# Nanobody substitutions against a Bdellovibrio MarR-type protein

The target is an HTH marR-type domain-containing protein from Bdellovibrio, possibly a single domain of it.

Target sequence: MSNEIPESLRLFLRRNINSVSLLDVLFLLKRGAPQTWSPEELSVEMRTNKSYAASQLAELQALNLIHLDGTKYIYDPSPQDREMIEALESLYNSRRSTVINFIYSQPIDSIRDFADAFKIKKD

Starting nanobody, numbered sequentially along the chain: QVQLVESGGGLVQSGDSLRLSCTASGRTFSLVLMGWYRQAPGKRRELVADIFRSGLTYYADSVKGRFTISRDNTKDTVYLQMNSLKPEDTAVYYCNALSSAQGQEYWGKGTQVTVSS

Backbone model:
Amino acid sequence: MSNEIPESLRLFLRRNINSVSLLDVLFLLKRGAPQTWSPEELSVEMRTNKSYAASQLAELQALNLIHLDGTKYIYDPSPQDREMIEALESLYNSRRSTVINFIYSQPIDSIRDFADAFKIKKD
Amino acid sequence: QVQLVESGGGLVQSGDSLRLSCTASGRTFSLVLMGWYRQAPGKRRELVADIFRSGLTYYADSVKGRFTISRDNTKDTVYLQMNSLKPEDTAVYYCNALSSAQGQEYWGKGTQVTVSS
Repeated sequence: MSNEIPESLRLFLRRNINSVSLLDVLFLLKRGAPQTWSPEELSVEMRTNKSYAASQLAELQALNLIHLDGTKYIYDPSPQDREMIEALESLYNSRRSTVINFIYSQPIDSIRDFADAFKIKKD
Repeated sequence: QVQLVESGGGLVQSGDSLRLSCTASGRTFSLVLMGWYRQAPGKRRELVADIFRSGLTYYADSVKGRFTISRDNTKDTVYLQMNSLKPEDTAVYYCNALSSAQGQEYWGKGTQVTVSS
């Protein structure tokens, strides 16, 4: 049995996903689509603070995976990114530790990503 | 449930071509990604190529330019055209599929490809 993540999904993870918490937010918005989310609503659902929730939503928006619909965010990736996210969710469910280990093996691009991961653990 | 059945393996000479097929049956409407892995004796299983329902493809560096993956969604079949085969391509080739529904992964039983010098 292969432990290797499909190359297309590895590229998606390297370009877009630097933490498990960001991935969890992405899947939450995907599963709830077309439901919209404010930072406050997300913070309650994820049991974190509003500032951290806002930062996660802002990051996903900057990646063009969600967009602002009025004052709230909605899941809206491109068709190609949508396929990637669907396949990634399937792989995450079937090979969870493999995906998590891959995310943690990536270089930390900024101190903010590190600090954001610790904020979700304190709730 | 989805079943994956490979065919098309065999013994060929270096430089020859071979075409593998993998047909999915069952609840196949949600197969978002299909692909091929291979395992040579004494080595770990490695990704060869994969293809999304949309037709987007990816290839391992070792097969780029020689192998072509394609997919017929109306037949739930994925193909691997293997050109300019080398002895290093000798392996059992396994079909793989990821379903967007229920997050399930499926594997075929494999088909042997042997490339003699």

Every structure and outcome here comes from a computer model of the interface, and none has been measured in a laboratory.

## The CDR3 and CDR2 loops

Trial 1 makes the substitution L98F in the binder's CDR3, and predicted affinity decreases sharply. The leucine rests against A87, S90 and L91 on a target helix, whereas the phenylalanine variant cannot be placed with confidence. Both side chains are hydrophobic, so the likely problem is shape: a broad, rigid ring may not fit where a branched leucine does. The starting sequence remains the working design.

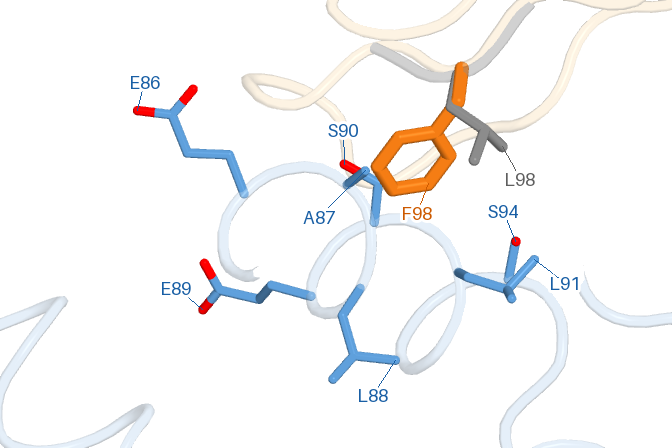
L98F, overlaid on the earlier pose near target A87, S90 and L91, with the old side chain in gray, the new one in orange and target residues in blue. Here and below, any dashes link polar atoms that lie close in one sampled model; a bond that most other predictions lack is treated as absent in the text.

Trial 2 combines D50Y and F52K in CDR2, a pair predicted to weaken binding greatly. Binder D50 only grazes target P6, E7 and S8, while F52 lies against S8, E83 and M84. The variant has no reliable pose. Tyrosine could crowd the first site and lysine puts a charge in place of an aromatic surface at the second, but this trial cannot separate the two effects. Both are dropped.

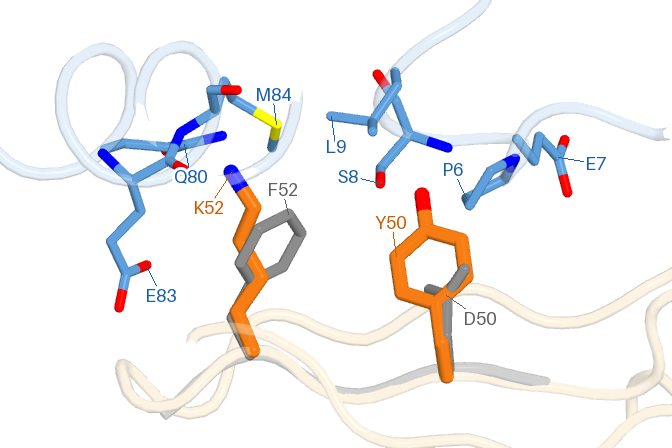
D50Y and F52K, overlaid on the earlier pose near target P6, E7, S8, E83 and M84.

Trial 3 tests E105T in CDR3, which is computed to be highly unfavorable. The binder's glutamate forms a salt bridge with target R95, and with threonine the model finds no convincing complex. Threonine is short and neutral, so the loss of that charge pairing is a plausible cause. The working design keeps E105.

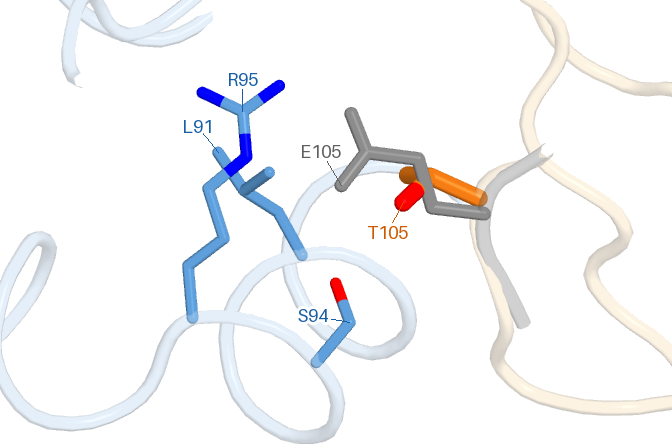
E105T, overlaid on the earlier pose beside target L91, S94 and R95.

## Binder positions 58, 54 and 102

Trial 4 introduces Y58H in CDR2, and predicted affinity increases substantially. Tyrosine lies against target S8 and M84, while histidine keeps only the contact with S8. Losing a contact does not explain the gain, though a smaller polar side chain may sit more comfortably beside the serine. Y58H enters the working design.

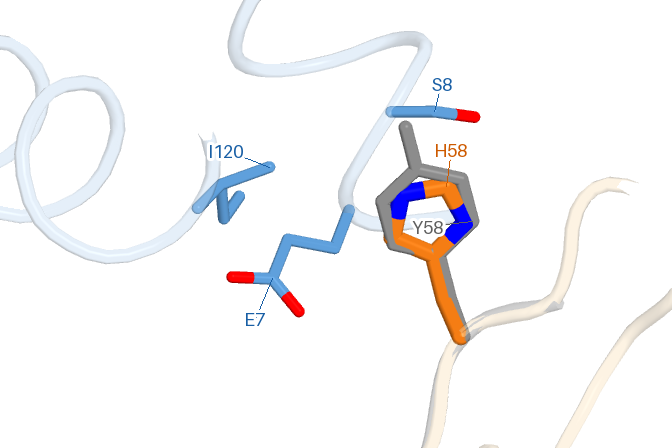
Y58H near target E7, S8 and I120, with the old binder overlaid on the new pose.

Trial 5, S54G in CDR2, is expected to hurt considerably. Binder S54 hydrogen bonds to target E83 through both its backbone and its side chain, and glycine preserves only the backbone bond. A hydroxyl is a good partner for a carboxylate, and its removal probably accounts for the loss, perhaps together with the extra flexibility of glycine. Serine stays.

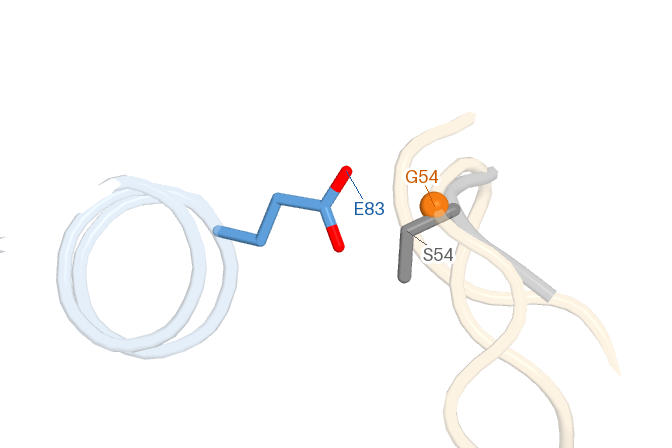
S54G beside target E83.

Trial 6 places Q102H in CDR3 and leaves predicted affinity essentially unchanged. Glutamine and histidine each just brush target N93, which suggests that this side chain contributes little to the interface. The working design retains Q102.

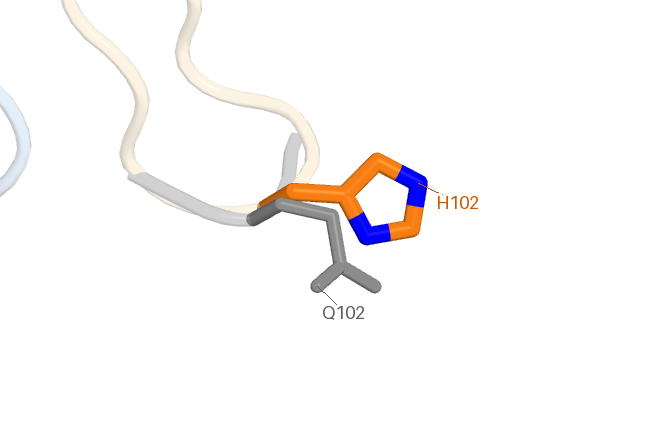
Q102H, with no target residue close enough to be drawn.

Trial 7 makes H58D, which is predicted to strengthen binding greatly. Where histidine simply touches target S8, aspartate nestles against P6, E7 and S8 and hydrogen bonds to both the backbone and the side chain of S8. Elsewhere on the binder, D50 now rests on target P6 and F52 reaches target L9.

Near the start of a helix, backbone NH groups often lack partners, and a short carboxylate is well suited to accept their hydrogen bonds. That may be the advantage here, and it appears to outweigh having the like charge of target E7 close by. D58 is carried forward.

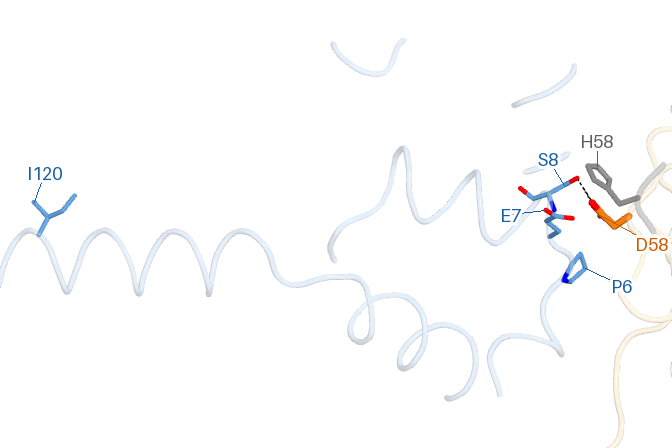
H58D beside target P6, E7 and S8.

## Side chains facing the target helix from E83 to S94

Trial 8 tries F52L in CDR2, and the substitution is predicted to be severely damaging. In the working design, F52 spans target S8, L9, E83 and M84, linking two stretches that are far apart in sequence. Leucine yields no dependable pose. It is hydrophobic too, but probably lacks the reach and flat face needed to cover this patch. F52 is kept.

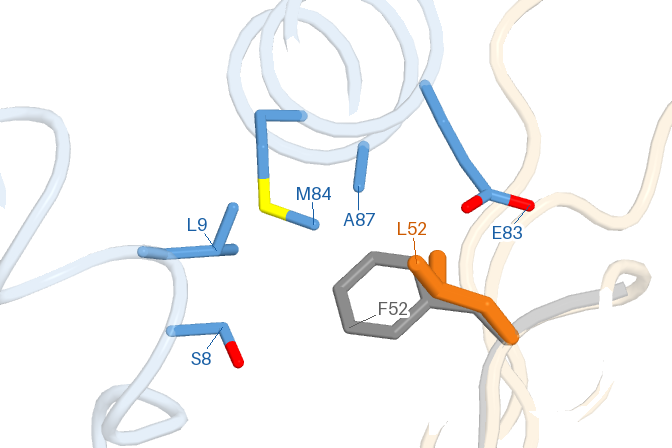
F52L, overlaid on the earlier pose near target S8, L9, E83 and M84.

Trial 9 applies L98F to the design that now carries D58, and predicted affinity again decreases steeply. Leucine still contacts target A87, S90 and L91, and phenylalanine again leaves the complex uncertain. The gains in CDR2 do not seem to make a ring acceptable at this CDR3 site, so leucine remains.

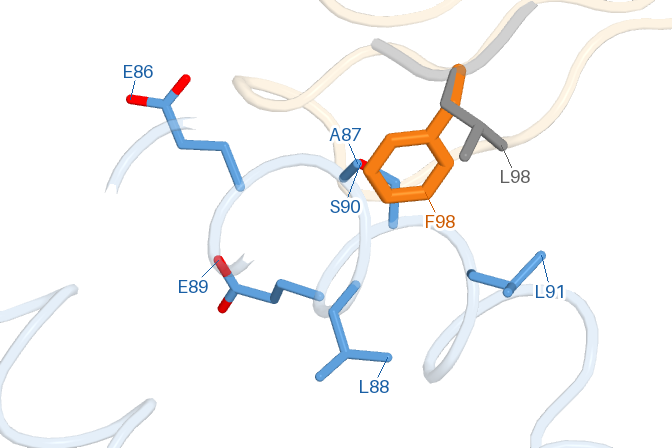
L98F, overlaid on the earlier pose beside target A87, S90 and L91.

Trial 10 brings S100R into CDR3 and is computed to be very unfavorable. The binder's serine sits against target E86, and the arginine variant has no trustworthy placement. An arginine beside a glutamate might suggest a salt bridge, but opposite charges pair well only when the geometry allows it. The long side chain may be too large for a spot that serine occupies. S100 stays.

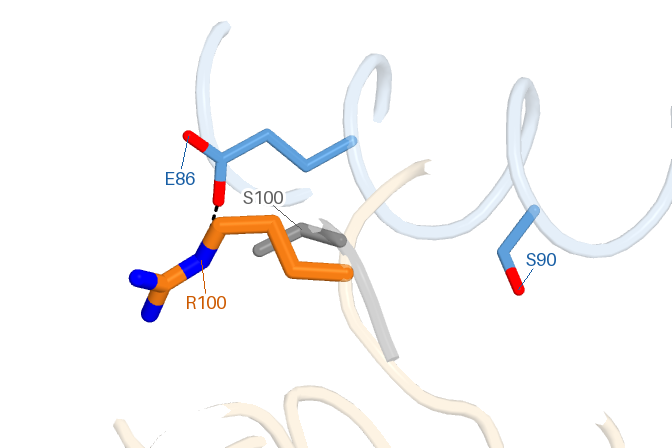
S100R near target E86 and S90.

Trial 11 pairs L33Y in CDR1 with G103V in CDR3, and together they are predicted to weaken binding markedly. Binder L33 lies on target A87, and the backbone of G103 hydrogen bonds to target N93. The model cannot settle on a pose for the variant. Tyrosine might crowd the alanine, or the branched valine might distort the loop that reaches N93, and either or both could be responsible. Neither is kept.

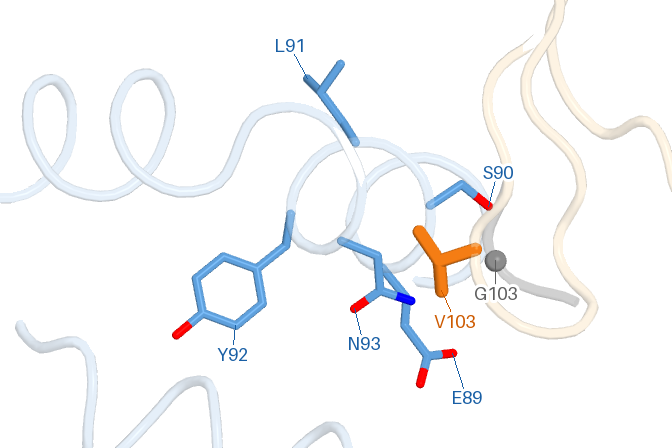
G103V, overlaid on the earlier pose near target S90, Y92 and N93.

## CDR2 over target S8, L9, E83 and M84

Trial 12 tests F52K alone, and predicted affinity decreases by a wide margin. The ring's contacts with target S8, L9, E83 and M84 give way to an uncertain pose. Although E83 offers an opposite charge, L9 and M84 are nonpolar, and a thin, charged lysine is probably a poor cover for them. F52K is thus predicted to be damaging even without the D50Y that accompanied it in trial 2, and it is discarded.

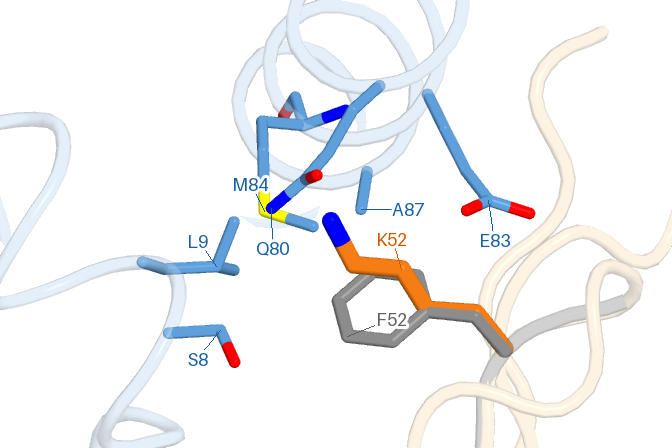
F52K, overlaid on the earlier pose near target S8, L9, E83 and M84.

Trial 13 turns to F52M, which is expected to hurt a great deal. Methionine keeps the contacts with target E83 and M84 but gives up S8 and L9. The nanobody also shifts: its L33 leaves target A87, and its framework residue Y37 loses a hydrogen bond to the backbone of target E4. Taken with the leucine and lysine results, this suggests that the ring sets the binder's position by holding both stretches of the target at once. The working design is unchanged.

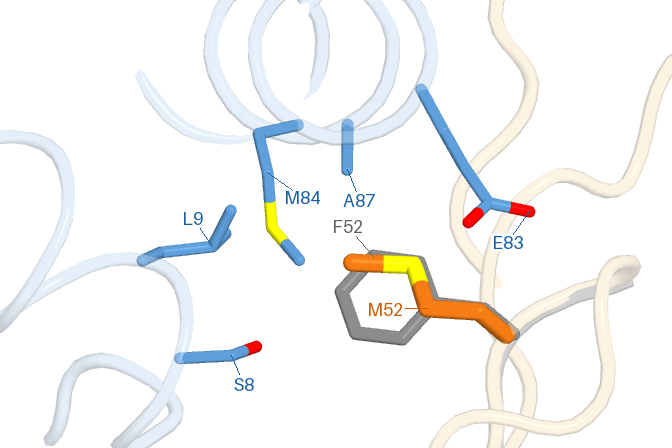
F52M beside target S8, L9, E83 and M84.

Trial 14 combines F52L with S54R, and the pair is computed to be strongly unfavorable. It replaces both the ring over target S8, L9, E83 and M84 and the hydroxyl bonded to E83, and no credible pose emerges. F52L already causes a large predicted loss alone, so the effect of arginine is unknown, beyond its failure to compensate. Both substitutions are set aside.

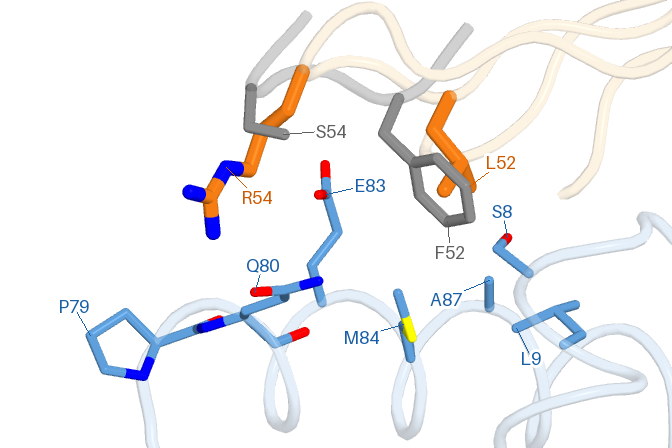
F52L and S54R near target S8, L9, E83 and M84.

## Binder residues near target P6, A87 and N93

Trial 15 joins D50S in CDR2 to G103A in CDR3, a combination predicted to be advantageous. Serine only skims target P6, where aspartate rested against it, and alanine keeps the backbone hydrogen bond that glycine made to target N93. Binder L98 also loses its contact with target L91.

These contacts do not explain the gain. Serine may help by removing a charge beside a nonpolar proline, and alanine may steady the loop without much added bulk, but neither is tested alone. Both join the working design.

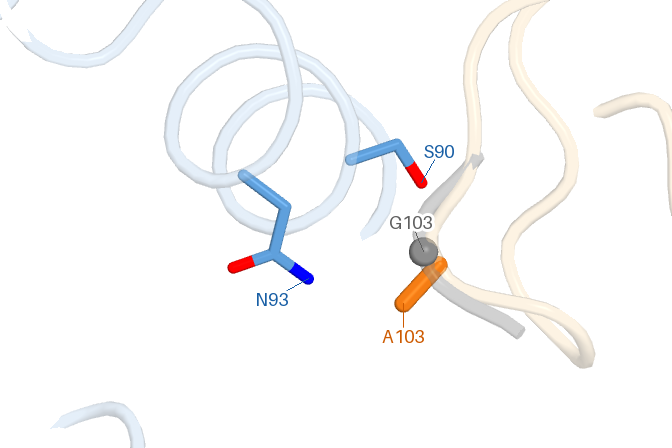
G103A near target S90 and N93.

Trial 16 makes L33R in CDR1, and predicted affinity decreases heavily. The binder's leucine lies against target A87, while the arginine variant cannot be docked with any certainty. An alanine methyl group offers nothing to offset the cost of burying a charge, and arginine also needs more room. This agrees with the L33Y result in suggesting a preference for a compact nonpolar residue, although that trial includes another substitution. L33 remains.

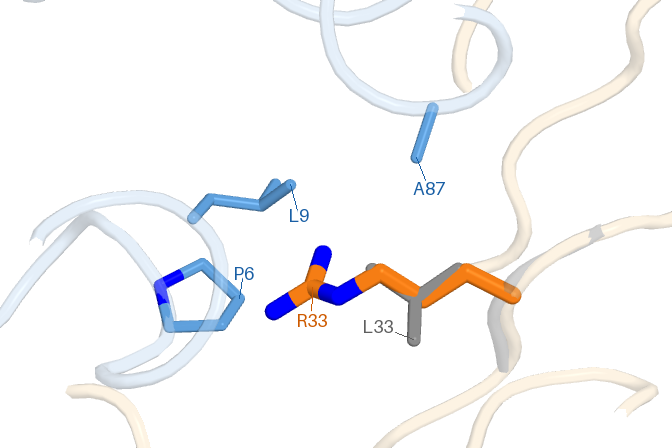
L33R, overlaid on the earlier pose near target P6, L9 and A87.

Trial 17, S50T in CDR2, is predicted to be tolerated, with about the same outcome as the working design. Threonine, larger by a methyl group, sits against target P6 where serine only skims it, and binder L98 regains target L91. The added contacts bring no clear computed benefit, so serine is retained.

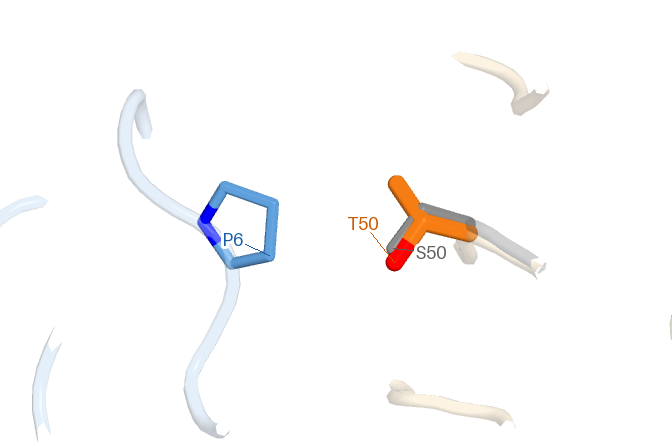
S50T beside target P6.

## The interface as a whole

The best design is the one from trial 15, which differs from the start by D50S, Y58D and G103A. Its interface is modelled with confidence, and its predicted affinity is much higher than that of the starting nanobody.

Final sequence: QVQLVESGGGLVQSGDSLRLSCTASGRTFSLVLMGWYRQAPGKRRELVASIFRSGLTDYADSVKGRFTISRDNTKDTVYLQMNSLKPEDTAVYYCNALSSAQAQEYWGKGTQVTVSS

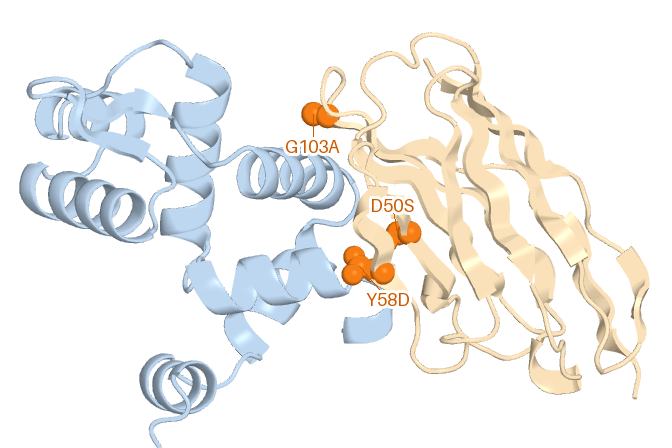
The final complex, with the target in pale blue, the binder in pale orange and the side chains that differ from the start as orange spheres.

The predictions favor a binder that holds both the target's N-terminal stretch and its helix from E83 to S94. At binder position 52 they favor phenylalanine, spanning target S8, L9, E83 and M84, over leucine, methionine or lysine. Leucines suit positions 33 and 98, against target A87 and S90.

Around this core, the model prefers well-placed polar groups on the binder: aspartate at 58 to hydrogen bond with target S8, serine at 54 for target E83, and glutamate at 105 for target R95. Small residues suit the binder's other close approaches, with serine or threonine at 50, serine at 100 and alanine at 103, though the alanine is assessed only together with D50S. Position 102 accepts glutamine or histidine.

The final model also has binder V32 against target E83, E86 and A87, and backbone hydrogen bonds from binder R53 and S99 to target E83 and S90. In the framework, Y37 meets target E4 and R95, L47 meets N3 and P6, and K64 forms a salt bridge with E7. No trial tests these binder positions.

The predictions argue against a phenylalanine at 98, an arginine at 33 or 100, and the loss of the ring at 52, the hydroxyl at 54 or the charge at 105. On this target, they favor side chains that match the local shape and hydrogen-bonding partners over added bulk or a charge that is simply opposite to a neighbor's.